Tuning a nanobody against Bradysia odorant-binding protein 49

Target, odorant-binding protein 49 from Bradysia (possibly one domain of it): MKSICFLLSLLLINSPKLVIGDGDDDAASILKKCQIEVDAPDEEVKLIVDKKMPTSRIGFCLLTCLYEHAGIIEDGQFVVENLNKLIGGSDGGSVGGRMAKQFIKEVTKDCKDVRNDDKCYLSRDIVLCAAESISKHASLLKEL

Starting nanobody: EVQLVESGGGLVQAGGSLRLSCVASGIGANLDSMAWYRQPPGNERDWVATIVYGYTSYADSVKGRFTVSRDNAKNTLYLQMNSLEPEDTATYYCWDLFSNIWGQGTLVTVSS

In silico complex, binder last:
């Protein structure tokens, strides 16, 4: 399994799979609720299910809604300290868990000041900053 | 599955220019989140540049000399390398961020 794909998927679309204390519904219910709320077309939902970057503002509105349920975005602001709650494994001893923890640490350091007045594009800017941060440290993935 | 094939490497004199290509193919292939790395002889792979949805960033050692671009119609990522220096000698790899798939690399040799 590709740990970086899993980590990026956690950052892009799988926030509801990681319990951070907000949203008591399962991931499928939250995605459906967000799709209705932002009026997202099925093709943008499919991108998120397939763990791919949205291609439109509406897709980023959908991602922002998911991030709000996960506590990554609160009141239009990036809550960087909540990124560590995206890690599915609390076991820091596994290779995947240690790598995810390392990448979250670097992303937190690099992206703590990400802001955007348009909350839909805030999710985009979070993903872009995280992707850049991860791409600079791909040497941590040599084991894969 | 994603496949990446680099090309365009070769021998070039210092001060010269070269354009590398990375052709992406396979199910799920796209050019939205890609990076270039290089591995100098006897050294580890070093990050060169990233493109994510048109947003580009570059290692300090290549800023102003290298430019990443893409042609979605050809599923091809480019690295334009200008003002080449002997220190740019390396095997260059493209990398797909989401799939963590690497190409096989293309060798660039910059002679003084």
């Amino acid at each position: 399994m590709k740990s970086i794909c899993f980590l990026l998927s956690l950052l892009l679309i799988n926030s509801p799979k990681l319990v951070i204390g907000d949203g008591d519904d399962d991931a499928a219910s939250i995605l459906k609720k967000c799709q209705i709320e932002v009026d997202a077309p099925d093709e943008e939902v499919k991108l998120i299910v397939d763990k791919k970057m949205p291609t439109s503002r509406i897709g980023f509105c959908l991602l922002t809604c998911l991030y709000e349920h996960a506590g990554i975005i609160e009141d239009g602001q990036f809550v960087v300290e909540n990124l560590n709650k995206l890690i599915g494994g609390s076991d820091g001893g596994s290779v995947g868990g240690r790598m995810a923890k390392q990448f979250i640490k670097e992303v937190t350091k690099d992206c703590k000041d990400v802001r955007n007045d348009d909350k839909c594009y805030l999710s985009r800017d979070i993903v872009l900053c995280a992707a850049e941060s991860i791409s600079k440290h791909a040497s941590l993935l040599k084991e894969l | 599955e994603v496949q990446l094939v680099e090309s365009g490497g070769g021998l070039v004199q210092a001060g010269g220019s070269l354009r590398l290509s990375c052709v992406a193919s396979g199910i799920g292939a796209n050019l939205d989140s890609m990076a270039w790395y290089r591995q100098p002889p006897g050294n580890e792979r070093d990050w060169v540049a990233t493109i994510v949805y048109g947003y580009t960033s570059y290692a300090d050692s290549v800023k102003g000399r290298f430019t990443v671009s893409r042609d979605n119609a050809k599923n091809t990522l480019y690295l334009q390398m200008n003002s080449l220096e002997p220190e740019d000698t390396a095997t260059y790899y493209c990398w797909d961020l989401f799939s963590n798939i690497w190409g096989q690399g293309t060798l660039v040799t910059v002679s003084s």

The site centred on a largely helical stretch of the target, where nonpolar Leu128, Ala131, Ile134 and Ala138 lay among polar Glu132, Ser135 and Lys136. The nanobody met it with CDR2, CDR3 and framework residues, and also reached target Met53 and the target's N-terminal segment. Numbering is sequential along each chain and follows no antibody scheme. All structures and effects on binding described here came from computation, and none was measured.

1. The first mutant changed binder Leu97 to His in CDR3, where the leucine had rested against target Leu8, Ala131, Ile134 and Ser135. Predicted affinity was lower, so the starting design remained the parent sequence, meaning the best so far. The mutant had no reliable pose, but a polar imidazole probably suited this mostly greasy patch poorly.

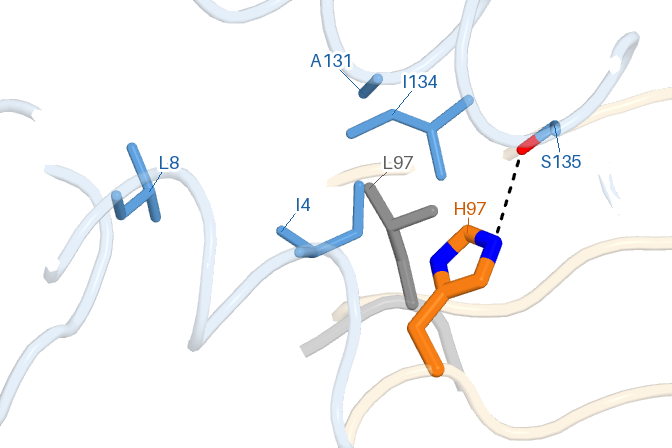
Leu97 to His near target Leu8, Ala131, Ile134 and Ser135, with the old side chain gray, the new one orange and target residues blue. Throughout, dashed lines are the polar contacts of just the one model drawn; the text counts only contacts that most of the models share.

2. Changing binder Phe98 to Trp enlarged a CDR3 ring that had touched target Leu12. The modelled interaction was about as strong as before, and Phe stayed. The tryptophan lay against target Cys5 and Lys51 instead, apparently trading one contact for others of similar worth.

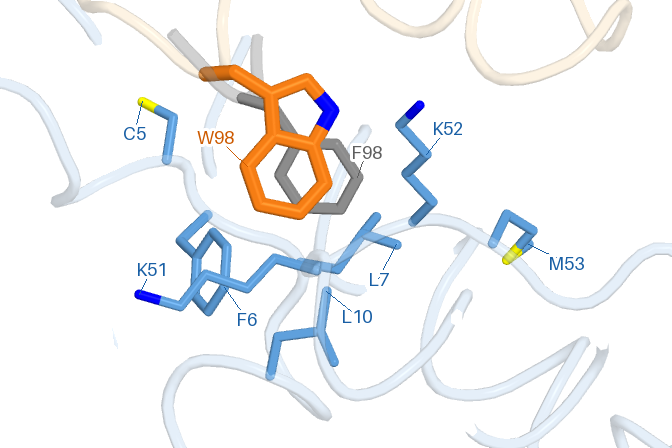
Phe98 to Trp with target Cys5, Phe6, Lys51 and Met53.

3. This mutant combined binder Tyr53 to Asp and Tyr55 to Thr in CDR2 with Trp95 to Ser in CDR3. The tyrosines had touched target Met53 and Leu128 respectively, while the tryptophan had covered target Ser135, Ala138 and Leu141. Predicted affinity was far lower, and the changes were dropped. No dependable pose emerged. Stripping away so much aromatic surface was the likely cause, though no single change could be blamed.

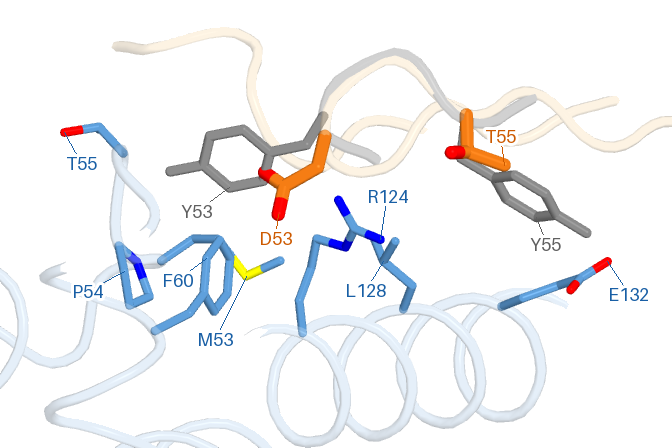
Tyr53 to Asp and Tyr55 to Thr, overlaid on the parent's pose near target Met53, Phe60 and Leu128.

4. Binder Thr50 to Ala, Tyr55 to Ala and Ser57 to Thr all fell in CDR2. Thr50 had hydrogen-bonded to target Ser135 and Ser57 to target Glu132, while Tyr55 had leaned on target Leu128. The modelled interaction got weaker, leaving the parent sequence in place. Ala50 only grazed target Ser135, Ala55 had no lasting contact, and Thr57 touched target Glu132 without the hydrogen bond. Lost polar bonds and lost packing may both have contributed.

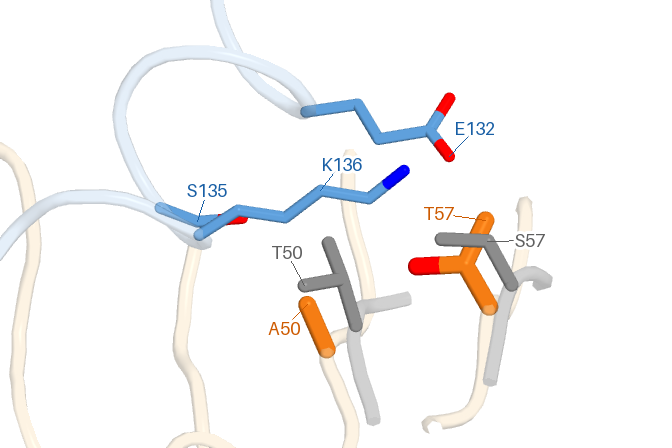
Ser57 to Thr and Thr50 to Ala beside target Glu132, Ser135 and Lys136.

5. In CDR1, binder Gly28 to Ser added a side chain where there had been no stable target contact. Predicted affinity was essentially unchanged, and Gly was retained. The serine found no steady partner either, which probably explained the indifference.

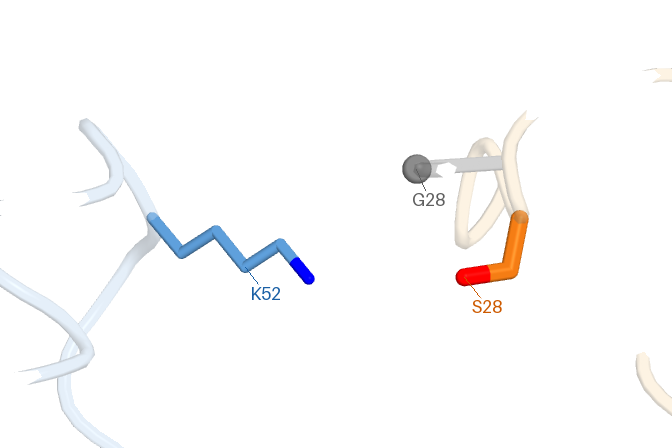
Gly28 to Ser with target Lys52.

6. Binder Ser33 to Ala removed a hydroxyl from another CDR1 residue with no regular target contact. The modelled interaction got stronger, and this mutant became the parent sequence. The alanine made no steady contact either, so the contacts did not explain the gain.

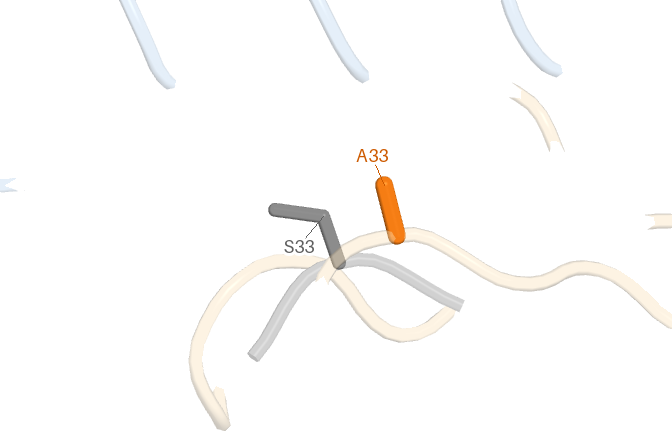
Ser33 to Ala, with no target residue close enough to draw.

7. Next came binder Asn100 to Leu in CDR3, where the asparagine had sat against target Leu141. Predicted affinity came out lower, so Asn stayed. The leucine reached target Ile4 and Leu8 as well as Leu141, and gains elsewhere included a salt bridge from binder Asp32 to target Lys52. However, binder Ser57 lost its hydrogen bond to target Glu132, and binder Leu97 came off target Ile134. Those losses may have outweighed the new contacts in this background.

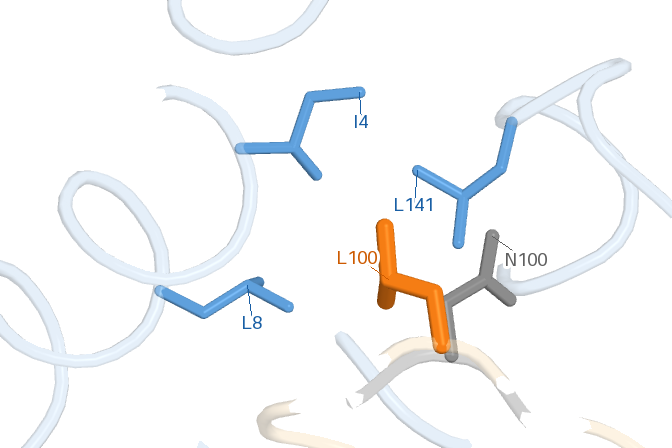
Asn100 to Leu among target Ile4, Leu8 and Leu141.

8. Binder Ala35 to Lys altered a CDR1 residue that had just brushed target Ser135. The modelled interaction became much weaker, and the change was discarded. The mutant could not be placed with confidence. A long, charged side chain plausibly lacked room so close to the target helix, and target Lys136 may have repelled it.

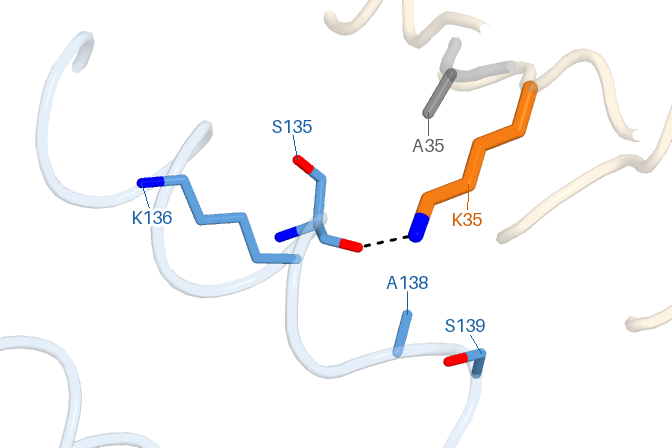
Ala35 to Lys near target Ser135, Lys136, Ala138 and Ser139.

9. Binder Ser99 to Tyr put a ring at a CDR3 position that had no consistent target contact. Predicted affinity was higher, and Tyr99 joined Ala33 in the parent sequence. The tyrosine only skimmed target Met1, while binder Leu97 lost contact with target Ile134, so the contacts offered no clear reason.

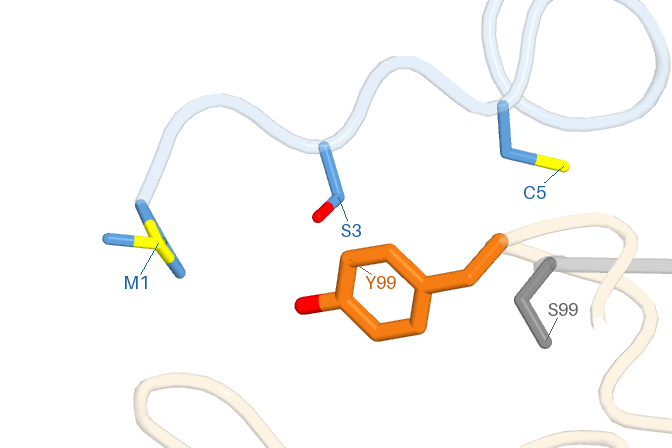
Ser99 to Tyr with target Met1, Ser3 and Cys5.

10. Binder Tyr53 to Asn replaced a CDR2 ring that by then lay against target Ile13, Met53 and Leu128. The result was a far weaker modelled interaction, and Tyr was kept. There was no trustworthy pose, but a short amide presumably could not cover those hydrophobic side chains. This also fitted mutant 3, which had carried Asp here.

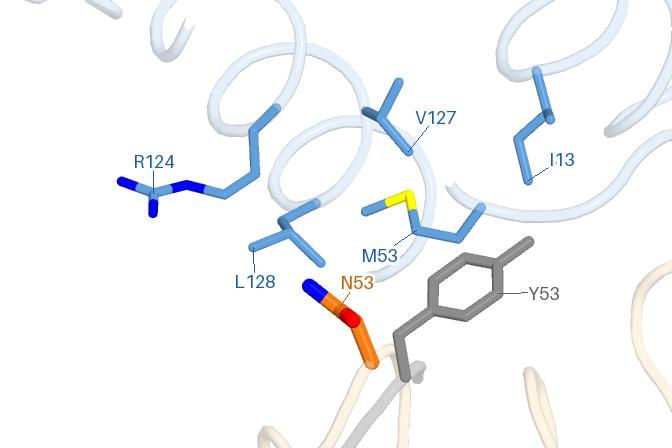
Tyr53 to Asn, overlaid on the parent's pose near target Ile13, Met53 and Leu128.

11. Binder Thr50 to Tyr changed the CDR2 residue that had both touched and hydrogen-bonded to target Ser135. Predicted affinity was much lower, so Thr remained. No convincing pose was found. The ring was probably too bulky for a spot where threonine's hydroxyl already reached the helix.

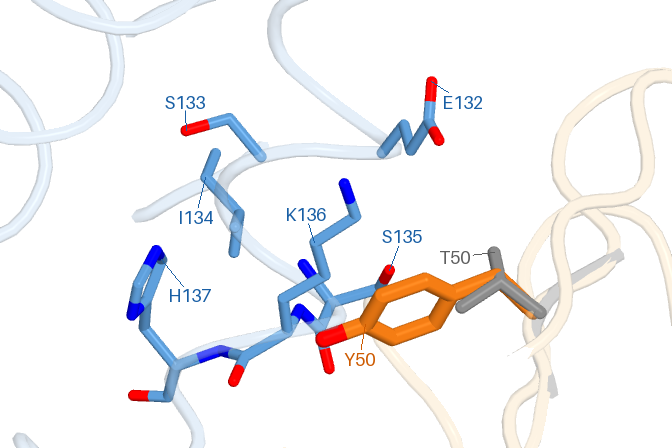
Thr50 to Tyr, overlaid on the parent's pose beside target Glu132, Ser135 and Lys136.

12. Binder Val52 to Leu, Trp95 to Phe and Asn100 to Tyr came together. The valine had touched target Ala131, the tryptophan target Ser135, Ala138 and Leu141, and the asparagine target Leu141. The modelled interaction got far weaker, and none was carried forward. The pose was uncertain. Even the conservative swaps altered size and may have spoiled a close fit, but their separate effects were unknown.

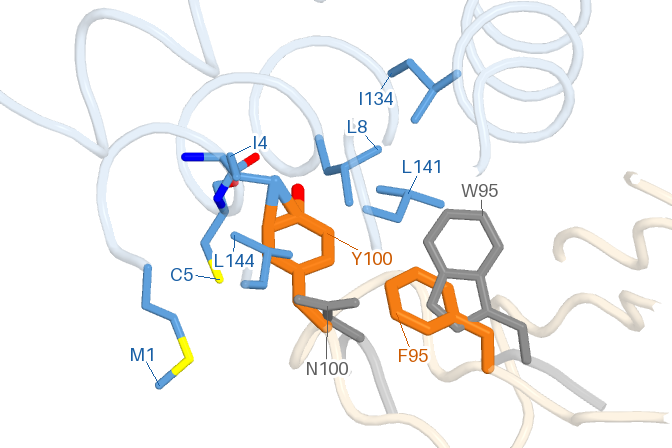
Asn100 to Tyr and Trp95 to Phe with target Ile4, Leu8, Ile134 and Leu141.

13. Binder Asn100 to Leu was tried again, now beside Tyr99, with the asparagine still having rested on target Leu141. Predicted affinity was far lower, and the parent sequence stood. No reliable pose was available to explain it. The penalty was larger than in mutant 7, suggesting that this leucine's effect depended on its neighbour.

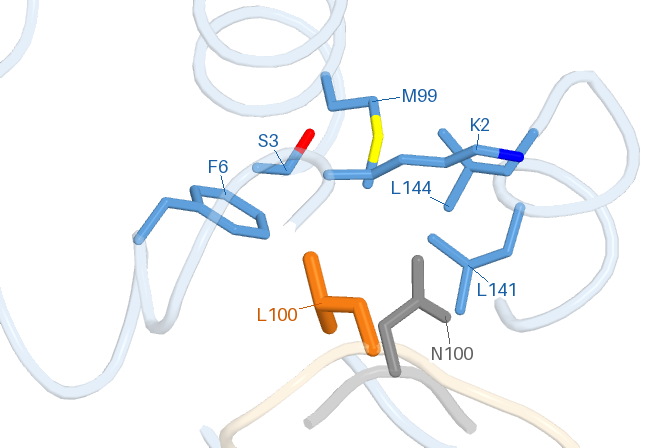
Asn100 to Leu near target Phe6, Met99, Leu141 and Leu144.

14. This mutant carried binder Gly28 to Ser, Leu97 to Asp and Phe98 to Asp. The glycine had no steady partner, while the leucine had touched target Ser135 and the phenylalanine target Leu8. The modelled interaction was weaker, and the set was dropped. In a shifted pose, Asp97 hydrogen-bonded to target Ser3 and to the backbone of target Ser3 and Ile4, Asp98 met target Lys2, and Ser28 stayed free. The new bonds probably did not repay the lost hydrophobic contact and the cost of desolvating carboxylates.

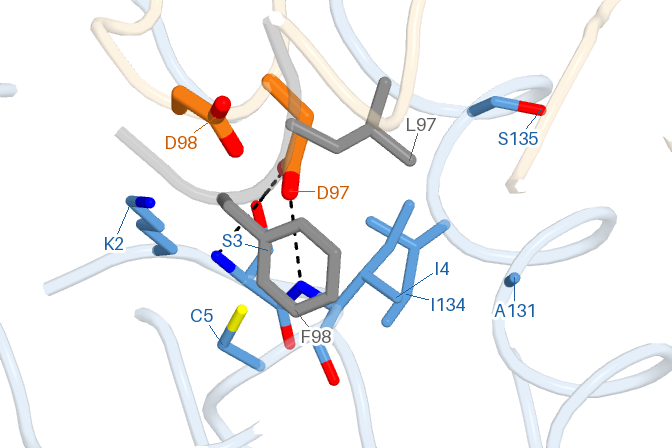
Leu97 to Asp and Phe98 to Asp with target Lys2, Ser3, Ile4 and Ser135.

15. Binder Gly54 to Pro in CDR2 was combined with Tyr99 to Ser and Asn100 to Leu. The glycine had no lasting contact, the tyrosine had grazed target Met1, and the asparagine had touched target Leu141. Predicted affinity was higher, and all three changes were kept. Pro54 made no steady contact, Ser99 brushed target Met1, and Leu100 only just reached target Phe103. The pose shifted, bringing binder Trp47 against target Glu132 and Ser135 and binder Val52 against target Met53, while binder Tyr37 lost hydrogen bonds to the backbone of target Lys136, His137 and Ala138. Proline may have stiffened CDR2 and favored a seating that tolerated Leu100, but the gain could only be assigned to the combination.

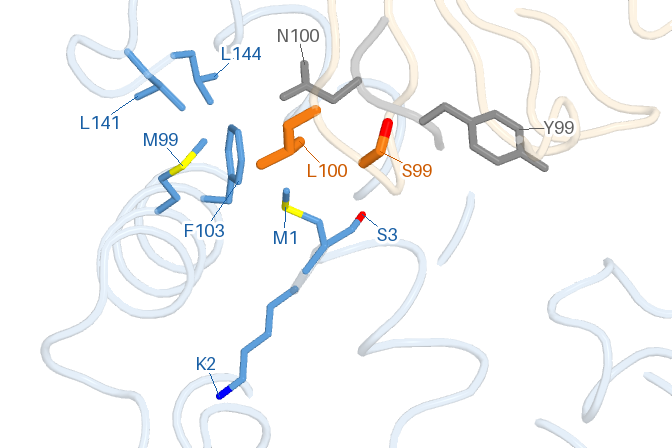
Asn100 to Leu and Tyr99 to Ser with target Met1, Phe103 and Leu141.

Mutant 15 was the best overall, with a confidently modelled interface and far higher predicted affinity than the start. Its net changes were Ser33 to Ala, Gly54 to Pro and Asn100 to Leu.

Final nanobody: EVQLVESGGGLVQAGGSLRLSCVASGIGANLDAMAWYRQPPGNERDWVATIVYPYTSYADSVKGRFTVSRDNAKNTLYLQMNSLEPEDTATYYCWDLFSLIWGQGTLVTVSS

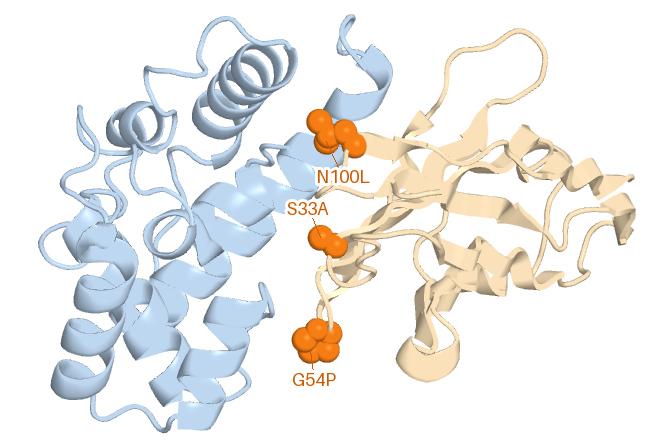
The final complex, with the target pale blue, the binder pale orange and side chains that differ from the start as orange spheres.

Against this target, the predictions favored hydrophobic cover around a polar anchor. In the final model, binder Thr50 hydrogen-bonded to target Ser135 and binder Tyr37 to its backbone. Around them, binder Trp47 covered target Glu132 and Lys136, binder Trp95 and Trp102 shared target Ala138, and binder Leu97 met target Ala131. Binder Val52 and Tyr55 lay on target Met53 and Leu128, binder Phe98 touched target Phe6, and binder Asp32 formed a salt bridge with target Lys52.

The favored binder kept a small hydroxyl side chain at 50, alanines at 33 and 35, a nonpolar residue at 97 and a ring at 98. Tyr53 was preferred to Asn, although it was not among the final contacts, while support for the rings at 55 and 95 came from contacts and combined changes. The predictions disfavored bulk at 50, lysine at 35, polar replacements for hydrophobic contacts, and Leu100 as a lone change. The predicted gains came from positions with little direct contact, with the main contact residues left in place.